# Reading a nanobody interface, one design at a time

The surface this nanobody covers is a mostly helical patch of a bacterial RuvB, the ATP-dependent DNA helicase subunit of the Holliday junction resolvasome. It offers greasy side chains in the middle and acidic ones along one side.

Target sequence: MNPPTPSAANADFATTEAIAAITRITNGNFRLTTRLVDQIERVLEINQLSTVTKEVVEAARENLVIGIM

Starting nanobody sequence: QVQLVESGGGLVQPGGRLRLSCAASGFPFPVLIMQWYRQSPGTERELVAAIVLITGTTDYGDSVKGRFTISRDNAKTTVYLEMNSLKPEDTATYYCSARHQMRDYWGRGTQVTVSS

Predicted structure:
Amino acid sequence: MNPPTPSAANADFATTEAIAAITRITNGNFRLTTRLVDQIERVLEINQLSTVTKEVVEAARENLVIGIM
Amino acid sequence: QVQLVESGGGLVQPGGRLRLSCAASGFPFPVLIMQWYRQSPGTERELVAAIVLITGTTDYGDSVKGRFTISRDNAKTTVYLEMNSLKPEDTATYYCSARHQMRDYWGRGTQVTVSS
Repeated sequence: MNPPTPSAANADFATTEAIAAITRITNGNFRLTTRLVDQIERVLEINQLSTVTKEVVEAARENLVIGIM
Repeated sequence: QVQLVESGGGLVQPGGRLRLSCAASGFPFPVLIMQWYRQSPGTERELVAAIVLITGTTDYGDSVKGRFTISRDNAKTTVYLEMNSLKPEDTATYYCSARHQMRDYWGRGTQVTVSS
């Protein structure tokens, strides 16, 4: 019985800690969330990752703060 | 192969409701933002609703606020648009879009017609 993956809600591509970090950084602001997510995708791609972890979010935030580098 | 497939369009009476679906597949990394746009003949595409899949954060076009709701099912990489209190002005082709690596990908669209 596989409850959580596609047949049940699960954070397949984001950990609970990552979601909390995104929410803390953006305070629910859609525009800021979009900008952070753009950087998250970049970090995922460069490192060939498929899961958004807290570490990925922190790296993305640093890119956002110091400009797109 | 990247695909966005819309469904759920149709003909409905004013004041009616419809639910659109858009399933995303074939992306090499997770899709984190999905959107609905619409376009009537002779006009530019306009944003209807957007959702950040990872957080559930949403945004809506002014003309649909309070009537339309975007939602998600991350297990299926699918978003929905619940359209209530439909008006003839909502008649359009509705396009699903995914923002991925700062580019926009588009589905083929599904027609919604609101008429008596």

Residues are numbered sequentially along each chain. The target's greasy centre includes Phe13, Ile22, Phe30 and Val37; its acidic side includes Asp38, Glu41 and Glu45. In the starting design, the nanobody's CDR1 and CDR2 mostly cover the former, while CDR3 meets the latter.

Structures and outcomes alike are computed, with each design judged on its predicted interface; nothing here is measured. Each design changes the current lead, and only one predicted to do better replaces it.

## P30S + T55W

In CDR1, the binder's Pro30 rests against target Phe13 and Ser50. In CDR2, its Thr55 touches target Ile22. Serine is smaller and more polar; tryptophan is much bulkier.

Is this design predicted to be a stronger or weaker binder than the current lead? Weaker, by prediction. Trp55 reaches target Ile19, Ile22 and Val37, but Ser30 only grazes Ala8 and Glu41, and the whole binder shifts. The large new side chain may force that movement, costing contacts elsewhere.

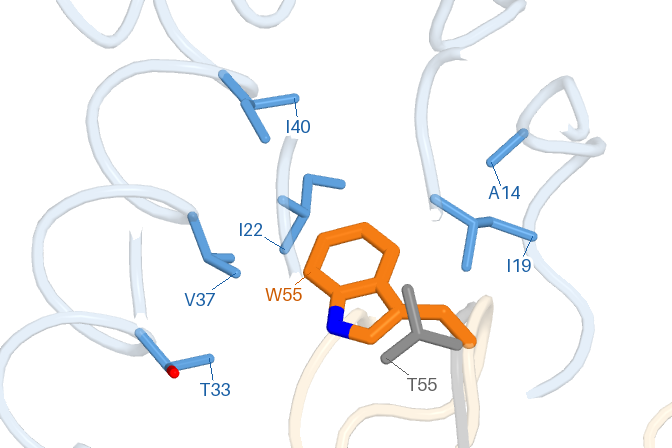
T55W with the old side chain in gray, the new one in orange and target residues including Ile19, Ile22 and Val37 in blue, the old binder laid onto the new pose. The close-ups each come from a single predicted structure, whose polar contacts are dashed; the text counts only contacts that most of the models share.

## I51D + I54S

Both swaps put polar residues into CDR2. Ile51 merely brushes target Phe30, while Ile54 nestles among target Phe13, Ala14, Ile22 and Val52.

How does this design stack up against the current lead on predicted binding? Behind it. Neither Asp51 nor Ser54 keeps a lasting contact with the target, and the binder shifts. Small or charged side chains are probably poor substitutes for isoleucine in a greasy pocket.

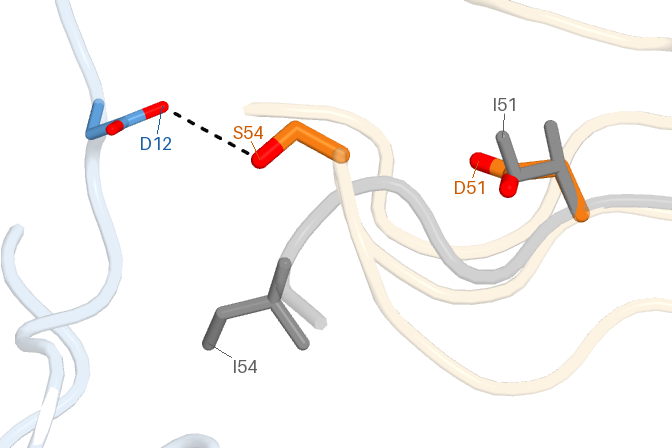
I51D and I54S near target Asp12, with the old binder laid onto the new pose.

## D59H + R99F

Binder Asp59, in CDR2, lies against target Phe30. Arg99, in CDR3, forms a salt bridge with target Asp38.

Could you say whether this pair is a favourable change for predicted binding? No, unfavourable. His59 still meets Phe30, but Phe99 only skims target Asp38 and Glu41. Phenylalanine has no charge to pair with Asp38, which likely contributes to the loss.

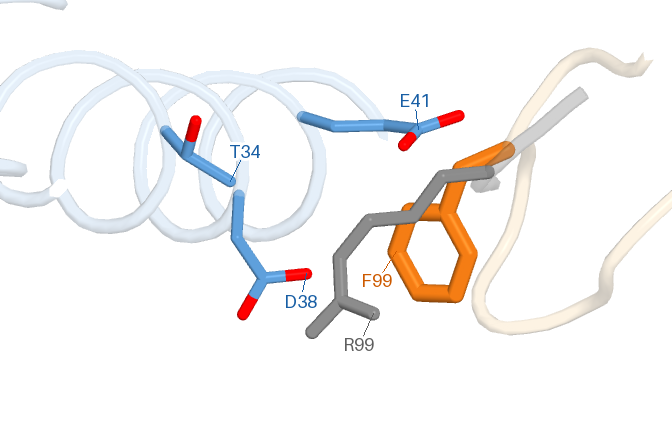
R99F beside target Thr34, Asp38 and Glu41.

## H100Q + Q101L

Here are two neighbours in CDR3. His100 lightly touches target Glu41. Gln101 hydrogen-bonds to Glu41 through its backbone and also hydrogen-bonds to target Glu45.

Compared with the current lead, has predicted binding improved? No, it is on a par. Gln100 touches Glu41 as lightly as before. Leu101 keeps the backbone bond and packs against Glu41 and Glu45, which may offset the lost hydrogen bond to Glu45.

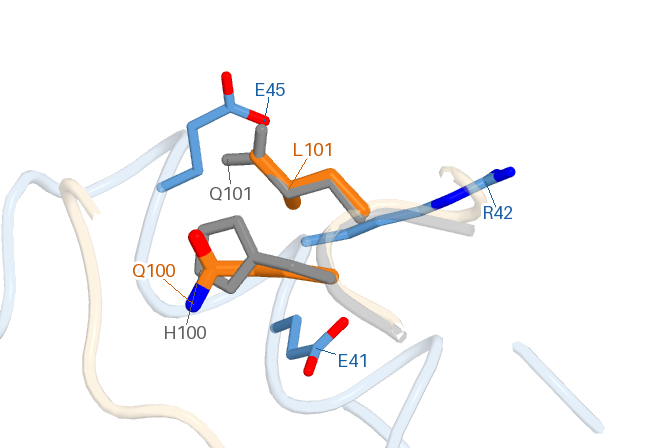
H100Q and Q101L beside target Glu41, Arg42 and Glu45.

## A50F + L53I

Ala50 is a small CDR2 residue against target Phe30. Leu53, nearby, makes slight contact with target Phe13.

In terms of predicted binding, is this design an improvement or a regression? A regression. Phe50 still meets Phe30, but Ile53 has no lasting contact, the binder shifts, and Leu32 loses target Phe13, Val37 and Glu41. A likely reason is that the larger ring at position 50 needs more room.

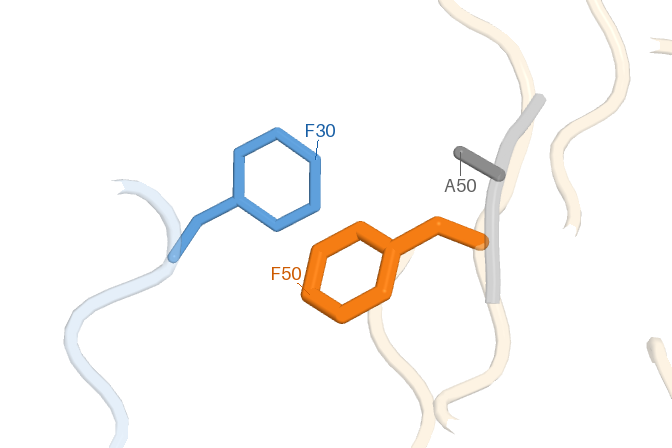
A50F beside target Phe30.

## F29D + T57S

Phe29, in CDR1, lies against target Glu45; Thr57, in CDR2, covers part of target Phe30. Both replacements are smaller, and one is acidic.

What is the likely effect? Likely a loss in predicted binding. Asp29 finds no lasting partner, and Ser57 makes only light contact with target Gly28, Phe30 and Thr33. An acidic residue near Glu45 is probably unwelcome, since like charges repel.

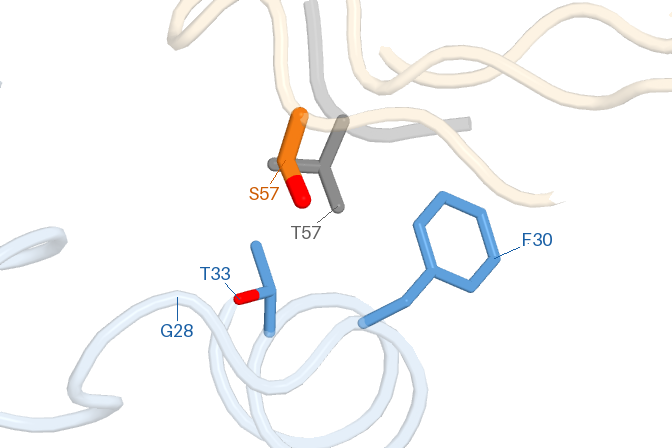
T57S beside target Gly28, Phe30 and Thr33.

## F29Q + T57P

The same two positions change again, from the same starting contacts: Phe29 on target Glu45 and Thr57 on target Phe30. Now glutamine and proline come in.

Is this design predicted to bind more strongly or more weakly than the current lead? More weakly. Yet Gln29's side chain hydrogen-bonds to the backbone of target Leu49, and Pro57 packs against Gly28, Phe30 and Thr33. These contacts look richer, so they do not explain the result.

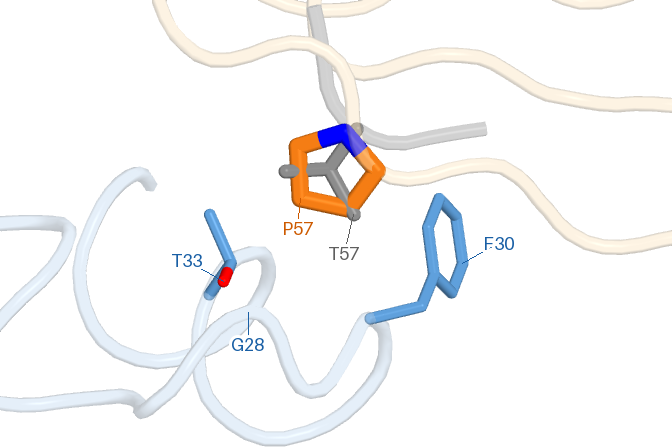
T57P beside target Gly28, Phe30 and Thr33.

## Q101L + M102R

Leucine returns at position 101, where Gln101 hydrogen-bonds to target Glu41 and Glu45. This time its partner is an arginine replacing Met102, which sits against target Asp38.

How does this design compare with the current lead on predicted binding? Ahead of it, so both swaps are carried forward. Leu101 again keeps its backbone bond to Glu41 and packs against Glu41 and Glu45. Arg102 only grazes Asp38 and Glu41, but its positive charge plausibly suits that acidic surface. The pair's separate effects are not isolated.

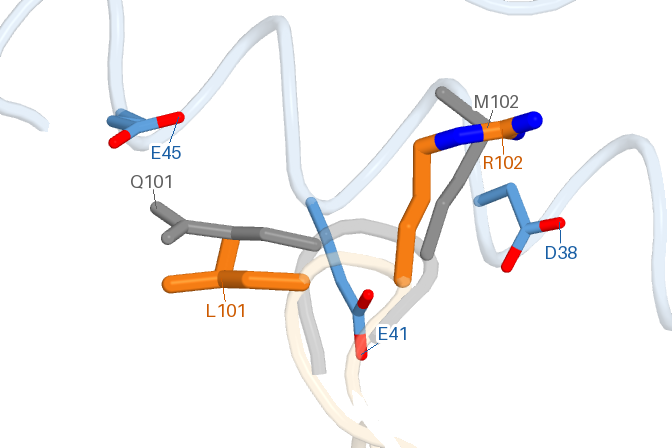
Q101L and M102R beside target Asp38, Glu41 and Glu45.

## I33Y + I51F

Ile33, in CDR1, fits against target Thr34 and Val37; Ile51 has slight contact with target Phe30. Both swaps bring in aromatic rings.

Would you call this favourable for predicted binding? No, strongly unfavourable. Tyr33 meets target Phe30 and Thr34 but gives up Val37, and Phe51 makes no lasting contact. The added bulk may be hard to accommodate, though the two swaps cannot be separated.

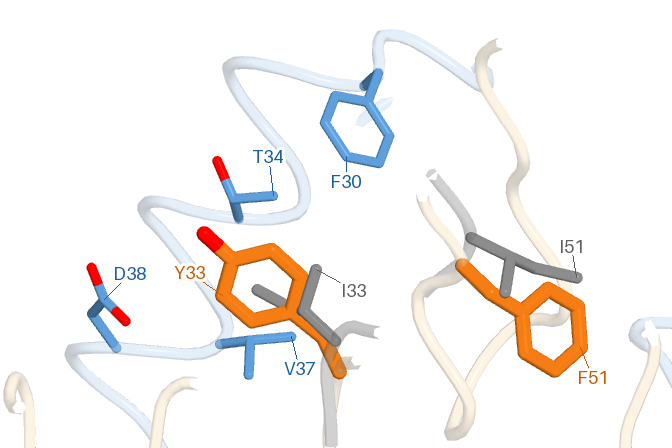
I33Y and I51F near target Phe30, Thr34, Val37 and Asp38.

## I33T + T55S

Now both positions shrink. Ile33 still covers target Thr34 and Val37, and Thr55 still touches target Ile22.

Set against the current lead, does this version improve predicted binding? No, it is on a par. Thr33 only skims target Phe30 and Thr34, and Ser55 only skims Ile22 and Thr33. The contacts look thinner, so they do not explain why binding is predicted to hold.

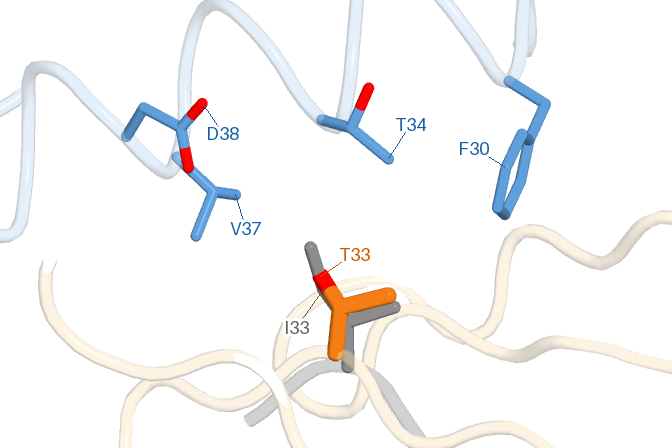
I33T near target Phe30, Thr34, Val37 and Asp38.

## F29I + T57I

In the current lead, Phe29 has slipped to a faint contact with target Asn10, while Thr57 remains on target Phe30. Isoleucine replaces both.

Is this a predicted improvement or a regression? An improvement, and both swaps join the lead. Ile29 packs against target Glu41, Ile57 covers Gly28 as well as Phe30, and Pro30 regains Ser50. A greasier residue at 57 probably suits Phe30, although the gain belongs to the pair.

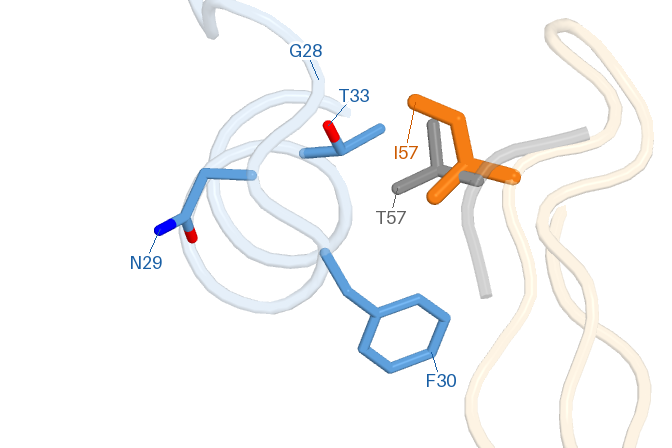
T57I beside target Gly28, Asn29, Phe30 and Thr33.

## I33M + D59T

Ile33 contacts target Thr34 and Val37, and Asp59 contacts target Phe30. Methionine is longer and more flexible than isoleucine; threonine removes aspartate's charge.

What is the likely effect on binding? Likely a loss, by prediction. Met33 reaches target Phe30 and Thr34 but not Val37, Thr59 stays on Phe30, and Leu32 gains Ile40. This mixed set of contacts does not settle the cause.

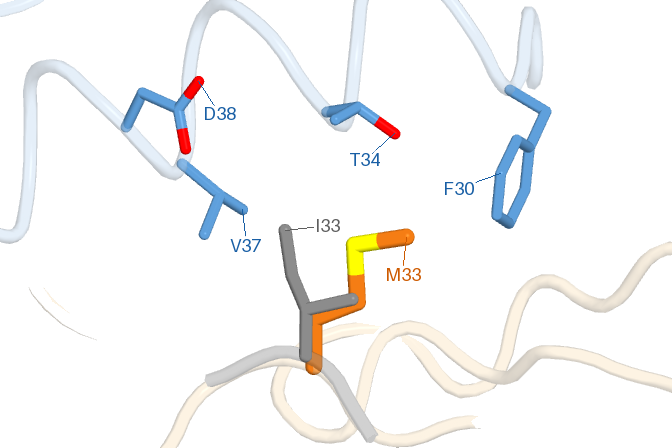
I33M near target Phe30, Thr34, Val37 and Asp38.

## I57T + L101V

Ile57 covers target Gly28 and Phe30. Leu101 holds target Glu41 through its backbone and packs against Glu41 and Glu45. Both swaps trim the side chain.

Is the trimmed design predicted to be stronger or weaker? Weaker. Thr57 keeps Phe30 but loses Gly28; Val101 keeps the backbone bond and Glu45 but no longer packs against Glu41. Smaller side chains probably cover less of the surface.

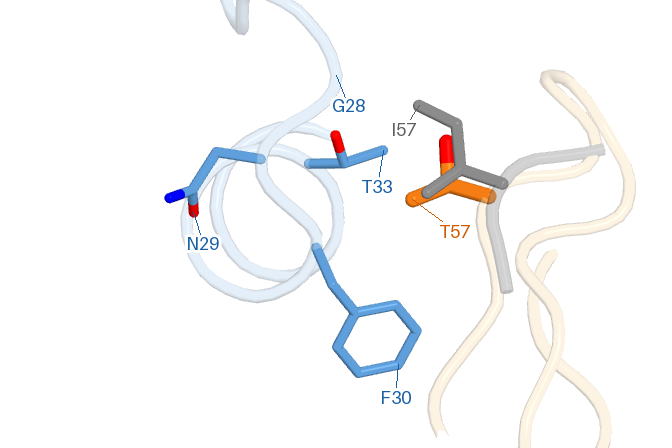
I57T beside target Gly28, Asn29, Phe30 and Thr33.

## L32F + L101Y

Leu32, in CDR1, touches target Phe13, Val37 and Glu41. Leu101 bonds to Glu41 and packs against Glu41 and Glu45. Both become aromatic.

Where does this design stand on predicted binding? Roughly level with the current lead. Phe32 trades Phe13 for Leu44 and Val52. Tyr101 keeps the old contacts, and its side chain adds a hydrogen bond to Glu41's backbone. Losses at Ile29, Pro30 and Ile54 may offset these gains.

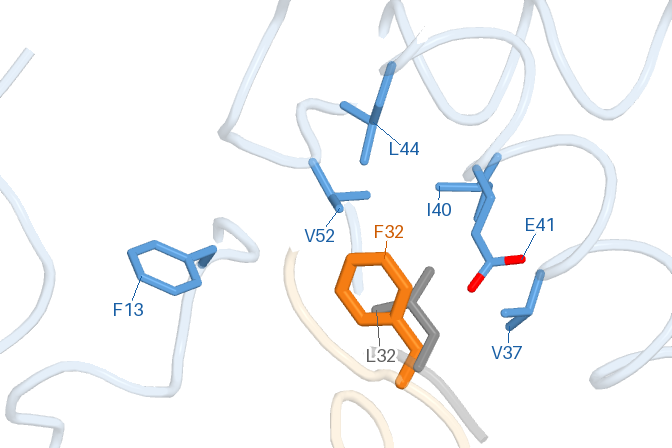
L32F among target Phe13, Val37, Ile40, Glu41, Leu44 and Val52.

## L53N + D59E

Leu53 has a slight contact with target Phe13; Asp59 rests on target Phe30. Glutamate keeps aspartate's charge but is longer.

Is this pair predicted to favour binding? No, it is unfavourable. Asn53 grazes target Asn10 instead, and Glu59 still meets Phe30. Elsewhere, Pro30 loses Ser50 and Ile54 loses Val52. Glutamate's extra length may disturb the fit, but the contacts leave that uncertain.

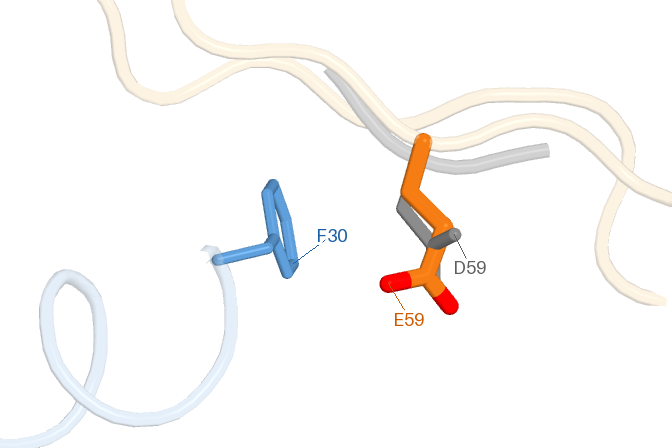
D59E beside target Phe30.

## A50L + L101K

Ala50 sits against target Phe30, and Leu101 bonds to Glu41 while packing against Glu41 and Glu45. Leucine adds bulk at 50; lysine adds positive charge at 101.

Does this version improve on the current lead's predicted binding? No, it declines sharply. The prediction gives no dependable placement of the binder, so there are no new contacts to interpret. Crowding at position 50 is one possible cause.

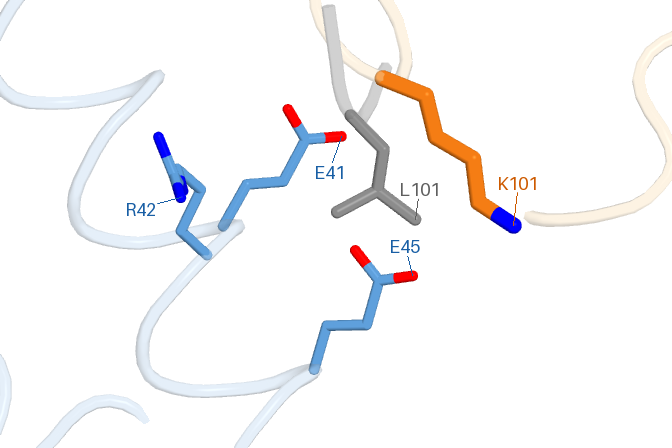
L101K beside target Glu41, Arg42 and Glu45.

## H100Q + D104N

His100 lightly touches target Glu41. Asp104, also in CDR3, has no lasting target contact. Both replacements are uncharged amides.

Is this an improvement or a regression in predicted binding? An improvement, and both swaps are carried forward. Gln100 touches Glu41 just as lightly, Asn104 still makes no lasting contact, and Leu32 exchanges Glu41 for Val52. Direct contacts explain little; removing a negative charge from a binder facing an acidic surface may help.

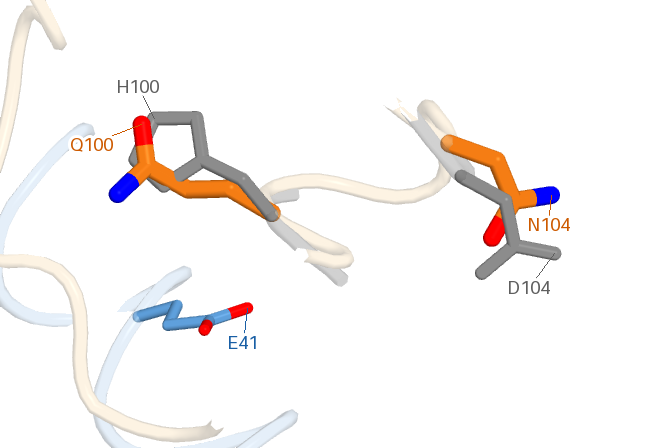
H100Q and D104N near target Glu41.

## I29R + I54Y

Ile29 packs against target Glu41. Ile54 is surrounded by target Phe13, Ala14, Ile22 and Val52. Arginine and tyrosine are both larger and more polar.

What is the likely effect? Likely a loss in predicted binding. Arg29 moves to target Glu45. Tyr54's side chain hydrogen-bonds to Asn10's backbone and touches Asn10, Ala14 and Ile19, but abandons Phe13, Ile22 and Val52. Tyrosine is probably too large for isoleucine's place.

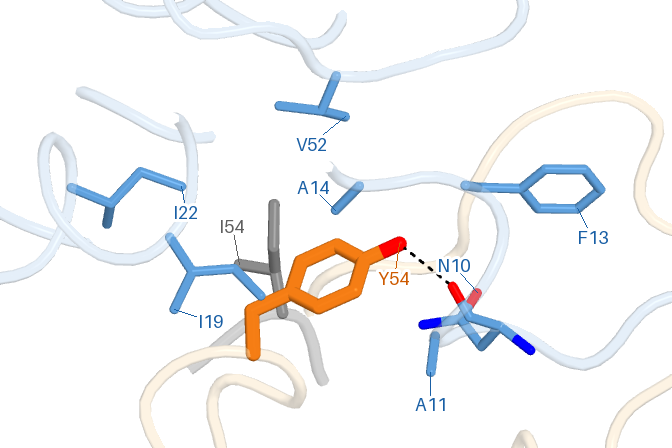
I54Y among target residues including Asn10, Phe13, Ala14, Ile19, Ile22 and Val52.

## T55I + L101Y

Thr55 touches target Ile22. Leu101 bonds to Glu41 and packs against Glu41, Arg42 and Glu45.

Is this design predicted to be a stronger or weaker binder than the current lead? Weaker. Ile55 adds Thr33, and Arg103 gains a salt bridge with Glu45. Tyr101 keeps its backbone bond but no longer packs against Glu45, while Ile57 loses Gly28 and Asn29. Those losses may outweigh the gains.

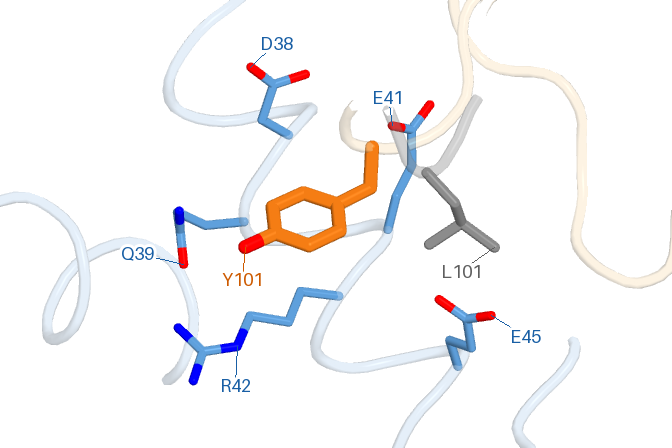
L101Y beside target Asp38, Gln39, Glu41, Arg42 and Glu45.

## Where the lead ends up

The best design overall carries F29I, T57I, H100Q, Q101L, M102R and D104N. It is predicted to bind far better than the starting design, with a confidently modelled interface.

Final nanobody sequence: QVQLVESGGGLVQPGGRLRLSCAASGFPIPVLIMQWYRQSPGTERELVAAIVLITGITDYGDSVKGRFTISRDNAKTTVYLEMNSLKPEDTATYYCSARQLRRNYWGRGTQVTVSS

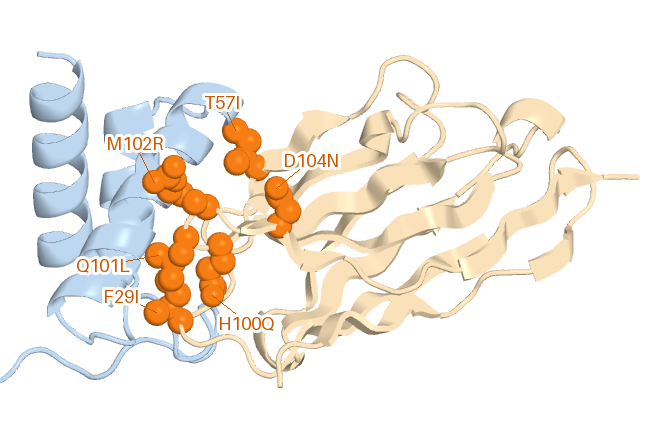
The whole final complex, with the target in pale blue, the binder in pale orange and the side chains that differ from the start as orange spheres.

## What this target wants from a binder

The predictions favor a greasy CDR1 and CDR2 over the target's centre. Ile54 suits the pocket formed by Phe13, Ala14, Ile22 and Val52; designs with serine or tyrosine there fall behind. At 57, isoleucine covers Phe30 and its neighbours, and designs with serine, proline or a return to threonine do worse. Ile29 belongs to a winning pair, while aspartate, glutamine and arginine appear in losing ones.

Size matters too. Keep alanine at 50: both designs with larger residues lose ground. At 33, isoleucine or threonine looks safer than methionine or tyrosine. Aspartate at 59 is also worth keeping, though the reason is unclear, since every replacement still touches Phe30.

Along the acidic side, Arg99 pairs with Asp38, and its loss coincides with weaker predicted binding. Leucine at 101 combines a backbone bond to Glu41 with side-chain packing. Tyrosine there gives mixed results, and valine and lysine appear only in losing designs. Arg102 and Asn104 fit the idea that less negative charge on the binder helps here.

Avoid polar swaps in the greasy pocket, bulk at 50, and acidic residues near Glu45. Most swaps were tested in pairs, so these are leanings from predictions, not proven rules.